Student: What is the target, and where does the binder sit?

Tutor: It is an MmcQ/YjbR family DNA-binding protein from Xanthomonadales, possibly just one domain of it. The site mixes aromatic and methionine side chains with lysines and arginines.

Student: The target sequence is: MDQTTLHAWLDPLPGVSHDIKWQDDLVYMVAGKMFAVYCFQGKNHGQISFKVEETRFLELTDQPHVIPAPYMARAHWVSVLPSAAWSPAEFKKVLLHAYQLVRARLPKKTQRELGAN

The starting minibinder, 66 residues long, is: RFDSYSEKDQAFVLMFIGKLEENGFTADDFKKYLKGEAISDDVLQLSFDIINEHGLSLDQFFERYA

Computed backbone of the complex, before any changes:
Amino acid sequence: MDQTTLHAWLDPLPGVSHDIKWQDDLVYMVAGKMFAVYCFQGKNHGQISFKVEETRFLELTDQPHVIPAPYMARAHWVSVLPSAAWSPAEFKKVLLHAYQLVRARLPKKTQRELGAN
Amino acid sequence: RFDSYSEKDQAFVLMFIGKLEENGFTADDFKKYLKGEAISDDVLQLSFDIINEHGLSLDQFFERYA
């Protein structure tokens, strides 16, 4: 998984922007609210973190190489370690879902401005 | 623990709490956040923006203030 692939998948989604934050992290946001983080350098290099449903948190973190996201687990974020044998399709699925979860919590006016219910 | 911070770190903590309060949160929300207790997604998002604006990594922030 790399930055070029993440840009190709996520940048076209309505309302998505990205930025470098906290020195080490590529952050994807919908209407300014983060939904996915890729650590591109440092201690956690290669980890991809994303928002999940509260009801899925324990199931996901029970999988090998999937952990509660550092500093973010209490808000139900998980991290997939670079040692995970996940396919590109699996990553795309969870990242698109994280986008929808965070989008659904935006003010209704903002959601309408993005062009989908 | 506040009293153990340097003057620069005390000023940062007070500014952090002030920004939380401007957005309807409290100093207690800041304390819960530092302890890793259950927090709302809104407190998480705001806190991470504040940390980024001050040029810290997440590791640096939590090692220094938690």

How do they meet?

Tutor: The binder's third and fourth helices supply most contacts. Its Phe48 lies against target Trp22, Met34, Tyr71 and Met72, while its Asp41 and Asp49 pair with positive side chains. All structures and effects here come from computation, not experiment.

Student: What happens with the binder mutations Asn52→Asp and Ser57→Thr?

Tutor: Predicted affinity increases, and this variant becomes the working design. Asp52, in the third helix, trades a hydrogen bond to target Trp22's backbone for a salt bridge with target Lys21. Loop residue 57 still rests against target Gln23. The charge pairing plausibly helps, though neither mutation is isolated.

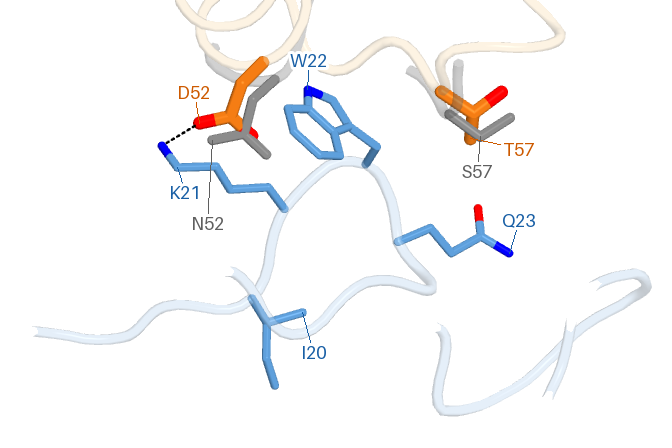
Asn52→Asp and Ser57→Thr beside target Lys21, Trp22 and Gln23, with old side chains gray, new ones orange and target residues blue. In every panel, a dashed line is a polar contact in that particular model; the discussion ignores those that don't recur across predictions.

Student: And Gln45→Tyr with Thr57→Ser?

Tutor: Computed binding is about the same, so neither is kept. In the third helix, Gln45 touches target Lys33 and Met34 and hydrogen-bonds to the latter's backbone. Tyrosine keeps the Met34 contact and bonds to target Trp77 instead, perhaps an even trade. Ser57 still meets target Gln23.

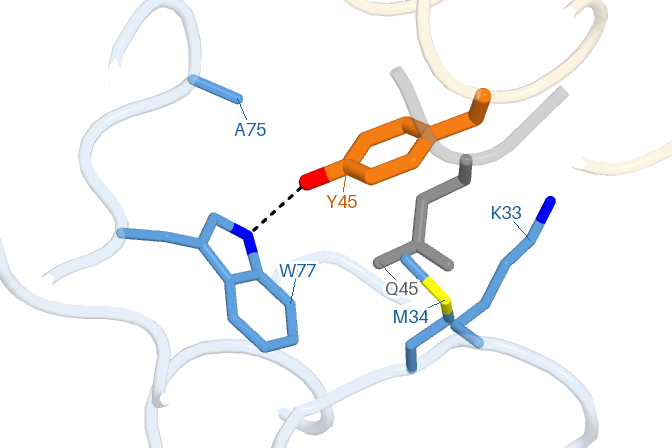
Gln45→Tyr with target Lys33, Met34 and Trp77.

Student: What about Gly36→Leu, Asp42→Ala and Phe62→Asp?

Tutor: Predicted affinity decreases sharply, and the binder cannot be placed reliably. Loop residue Gly36 only grazes target Arg74, but Asp42 pairs with target Arg105 and Phe62 lies against target Tyr71. Losing a salt bridge, putting charge beside a ring or stiffening the loop could each contribute.

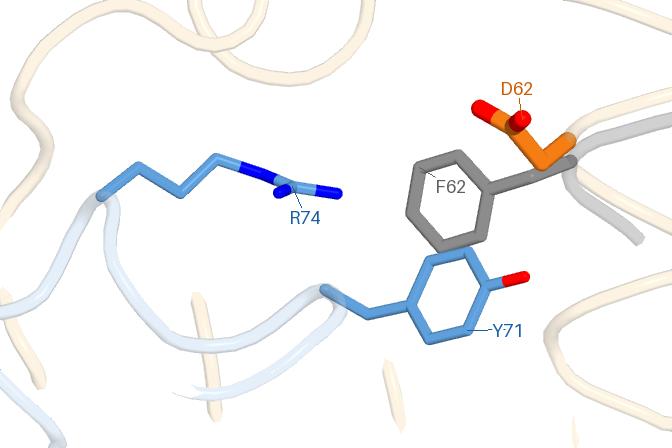
Phe62→Asp with target Tyr71 and Arg74.

Student: How do Ala38→Lys, Gln45→Tyr and Leu58→Tyr fare?

Tutor: This variant is predicted to bind far worse, with no dependable placement. Tyr45 is tolerated in the earlier pairing, so suspicion falls on the others. Lys38 puts positive charge near target Arg74, and tyrosine may crowd the space Leu58 fills against target Trp22 and Tyr71.

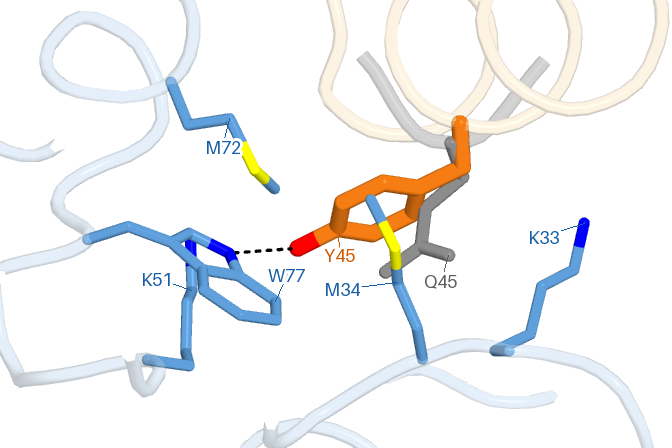
Gln45→Tyr with target Lys33, Met34 and Trp77.

Student: What does Asp52→Ser do alone?

Tutor: Computed binding goes down. Serine still touches target Trp22 but loses the contact and salt bridge with target Lys21, suggesting that reaching this lysine matters.

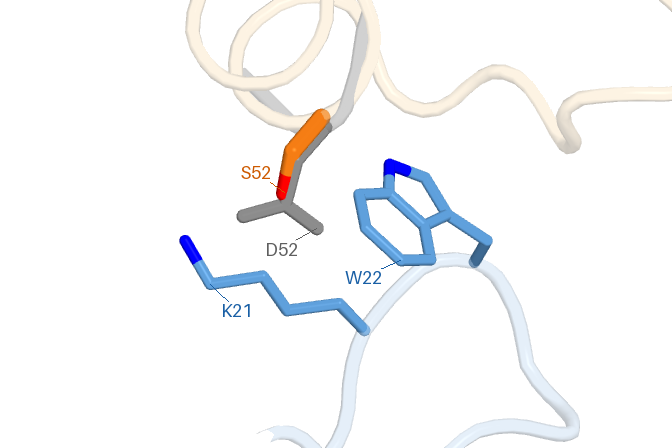
Asp52→Ser beside target Lys21 and Trp22.

Student: And Asp42→Glu, Asp52→His and Leu56→Met together?

Tutor: They are predicted to diminish binding. The longer Glu42 loses the salt bridge to target Arg105, His52 loses target Lys21, and Met56 gives up a marginal loop contact with target Trp22. Binder Asp41 gains salt bridges, apparently without making up the difference.

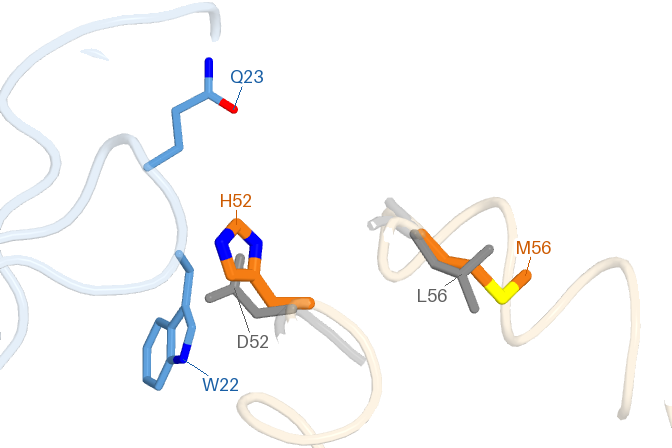
Asp52→His and Leu56→Met near target Trp22 and Gln23, with the old binder laid onto the new pose.

Student: What about Ala11→Lys?

Tutor: Predicted affinity is essentially unchanged, and the working design stays. Neither residue at this first-helix position makes steady contact with the target.

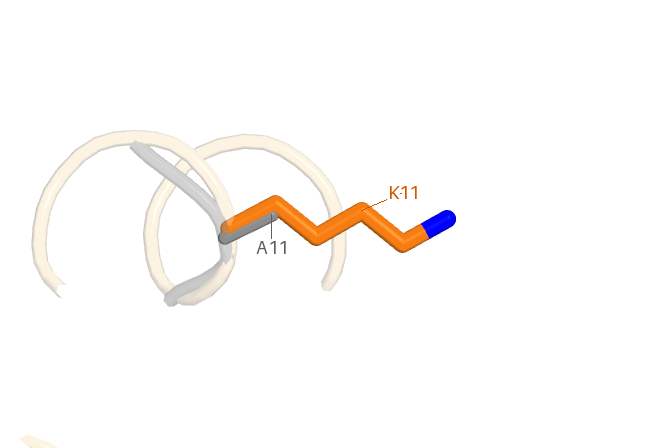
Ala11→Lys, with no target residue close enough to draw.

Student: How about Asp52→Asn, Leu56→Met and Phe62→Ala?

Tutor: The variant is predicted to bind worse. Asn52 exchanges the salt bridge with target Lys21 for its original hydrogen bond to target Trp22, which Met56 only brushes. Ala62, in the fourth helix, still touches target Tyr71 but offers less surface. The lost charge or the lost ring could be responsible.

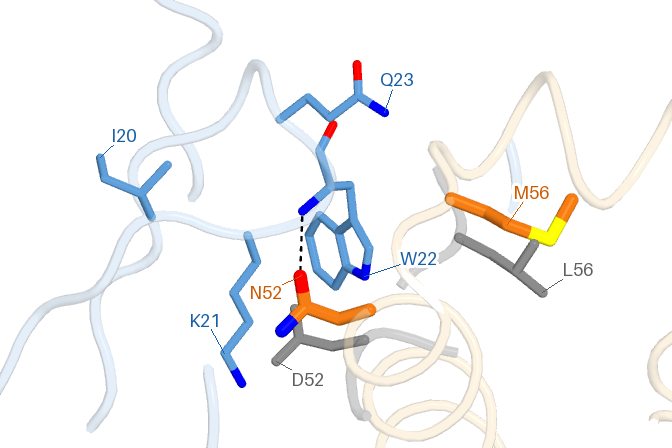
Asp52→Asn and Leu56→Met near target Lys21, Trp22 and Gln23.

Student: What follows from Ala11→Lys, Tyr33→Leu and Ser47→Ala?

Tutor: Computed binding goes up, and all three enter the working design. In the second helix, Leu33 keeps a backbone hydrogen bond to target Arg74 but loses tyrosine's packing there. Lys11 and Ala47 make no steady target contact. Binder Asp41 gains salt bridges to target Lys51 and Arg105, and Asp52 now bonds to target Trp22's backbone. Lys11 alone is neutral, so the other two may be subtly reseating the binder.

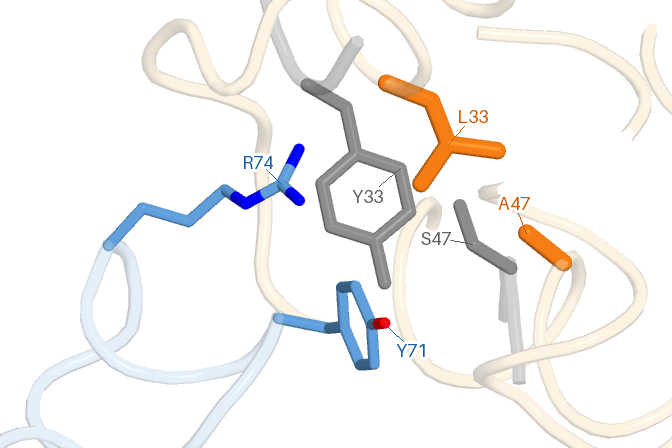
Tyr33→Leu and Ser47→Ala with target Tyr71 and Arg74.

Student: And Asp59→Trp?

Tutor: Predicted affinity decreases. From the fourth helix, Asp59 forms a salt bridge with target Lys43 and hydrogen-bonds to target Tyr71. Tryptophan merely leans on Lys43, so bulk seems a poor substitute for those polar interactions.

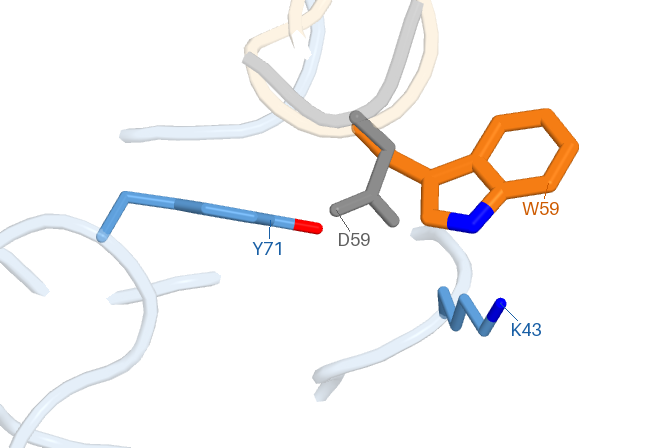
Asp59→Trp beside target Lys43 and Tyr71.

Student: What about Gln45→Arg with Asp49→Asn?

Tutor: Computed binding goes down steeply, and the binder sits differently. The hydrogen bond to target Met34's backbone and the salt bridge to target Lys21 both disappear. Arg45 ends up near the like-charged target Lys43, and Asn49 against target Tyr71. Both mutations make the helix more positive, which probably suits this site poorly.

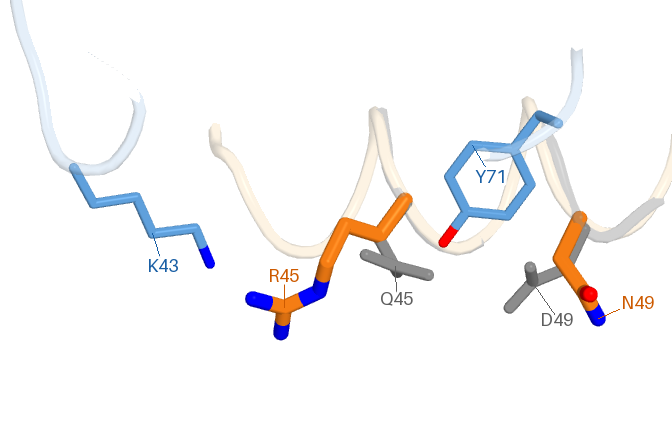
Gln45→Arg and Asp49→Asn with target Lys43 and Tyr71, the old binder laid onto the new pose.

Student: How does Asp52→Ser fare in the current working design?

Tutor: This time predicted affinity holds about level, and Asp52 stays. Serine keeps contact with target Lys21 while losing target Trp22. Here Asp52 has no salt bridge to surrender, which may explain why the same mutation costs less.

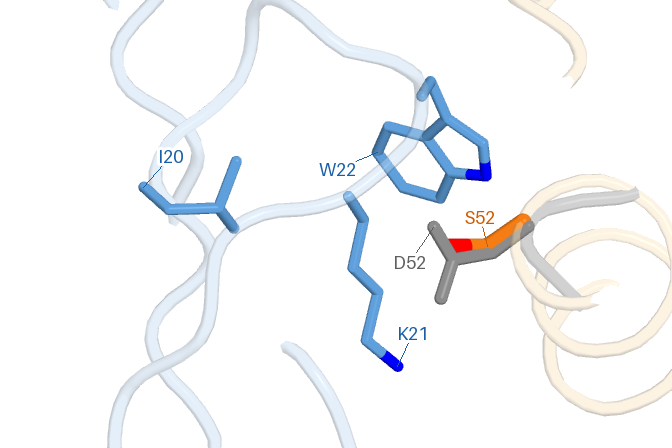
Asp52→Ser near target Ile20, Lys21 and Trp22.

Student: And Glu53→Ala?

Tutor: Computed binding hardly moves, so it is not adopted. This third-helix position has no steady target partner with either side chain.

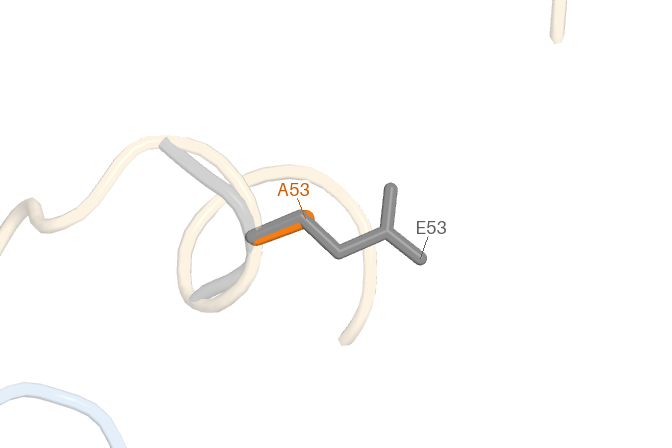
Glu53→Ala, with no target residue near enough to show.

Student: What do Asp49→Gly and Asp52→Pro do?

Tutor: The pair is predicted to diminish binding. Gly49 loses the salt bridge to target Lys21, while Pro52 touches only target Trp22, without the hydrogen bond. Glycine and proline also tend to destabilize helices, which may add to the cost.

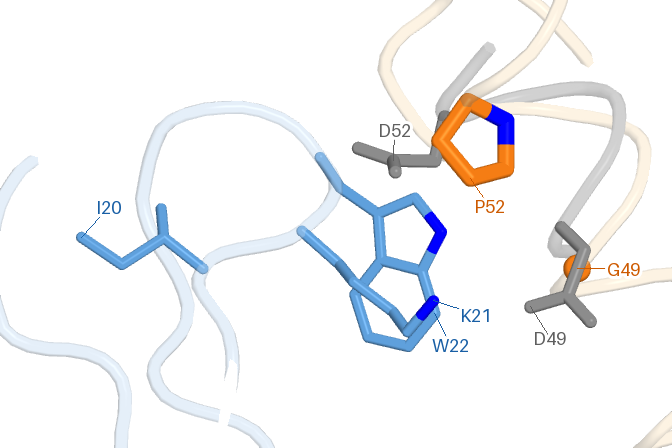
Asp49→Gly and Asp52→Pro near target Lys21 and Trp22.

Student: What about Val43→Ala?

Tutor: It is predicted to boost binding and joins the working design. The contacts don't explain why: neither side chain steadily touches the target, and binder Ile39 even loses contact with target Arg74. Alanine favors helices more than valine does, so it might steady the third helix.

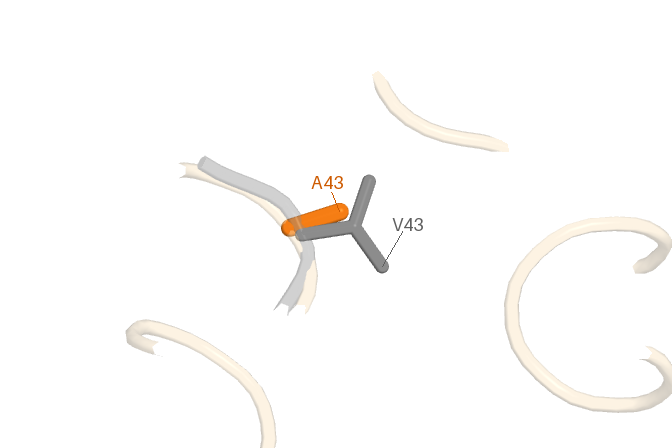
Val43→Ala, with no target residue within drawing range.

Student: And Gln45→Ser?

Tutor: That variant is predicted to bind worse. Gln45 hydrogen-bonds to the backbone of target Gly32 and Met34 and lies against target Lys33 and Met34. Serine keeps none of this, probably because it is too short, whereas the tolerated tyrosine can reach.

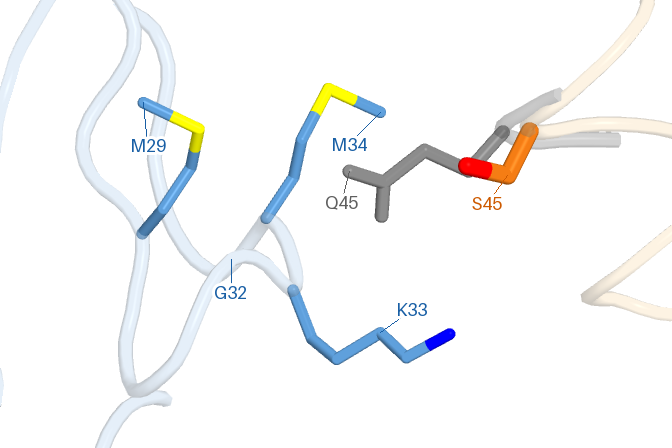
Gln45→Ser with target Gly32, Lys33 and Met34.

Student: What happens with Glu37→Lys?

Tutor: Predicted affinity decreases greatly. In its loop, Glu37 only skims target Arg74. Lys37 gains a backbone hydrogen bond there, but binder Gln45 loses its bond to target Gly32. Reversing the charge beside an arginine is a likely cause.

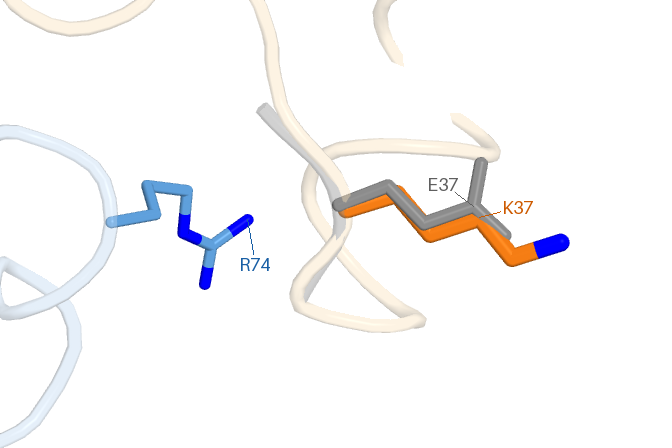
Glu37→Lys beside target Arg74.

Student: And Gly36→Ala with Asp49→Glu?

Tutor: Computed binding goes down a long way. Ala36 loses glycine's faint contact with target Arg74, and Glu49, despite keeping the charge, no longer forms the salt bridge to target Lys21. Side-chain length may matter at 49, or the loop may need glycine's flexibility.

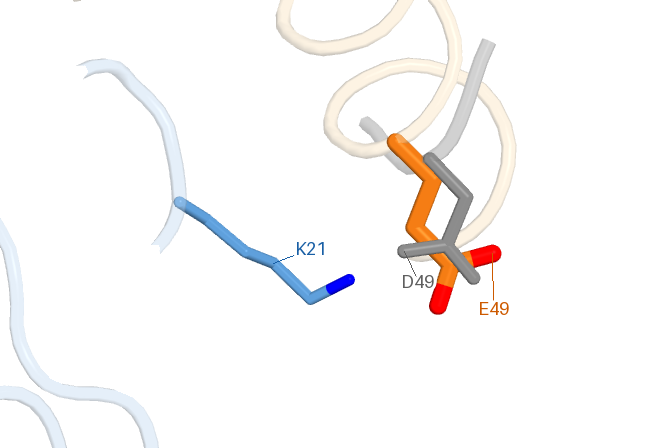
Asp49→Glu beside target Lys21.

Student: Which design comes out best overall?

Tutor: The one carrying Ala11→Lys, Tyr33→Leu, Val43→Ala, Ser47→Ala, Asn52→Asp and Ser57→Thr. It is predicted to bind far better than the start, with a confidently modelled interface.

Its sequence is: RFDSYSEKDQKFVLMFIGKLEENGFTADDFKKLLKGEAISDDALQLAFDIIDEHGLTLDQFFERYA

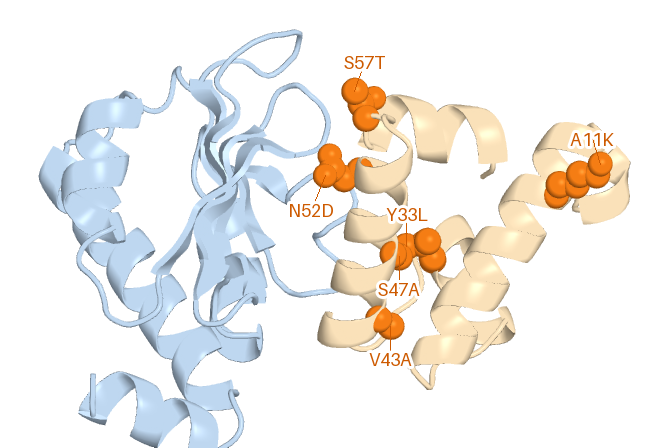
The final complex, with the target pale blue, the binder pale orange and side chains that differ from the start as orange spheres.

Student: So what does this target want from a binder?

Tutor: The predictions favor a hydrophobic center ringed by acidic residues. Binder Phe48, Leu58 and Phe62 cover the patch formed by target Trp22, Tyr71 and Met72, though none is varied alone. Around them, binder Asp41 pairs with target Lys51 and Arg105, Asp42 with Lys33, Asp49 with Lys21, and Asp59 with Lys43. Binder position 45 suits a side chain long enough to reach target Met34, such as glutamine. Aspartate is favored at 52, though its advantage depends on context, and alanine at 43, off the interface.

The predictions argue against lysine at binder position 37, tryptophan at 59 and serine at 45. More tentatively, since these mutations come in groups, avoid making the third helix's binding face more positive, lengthening its aspartates to glutamate, putting glycine or proline into it, or replacing Gly36 or Phe62.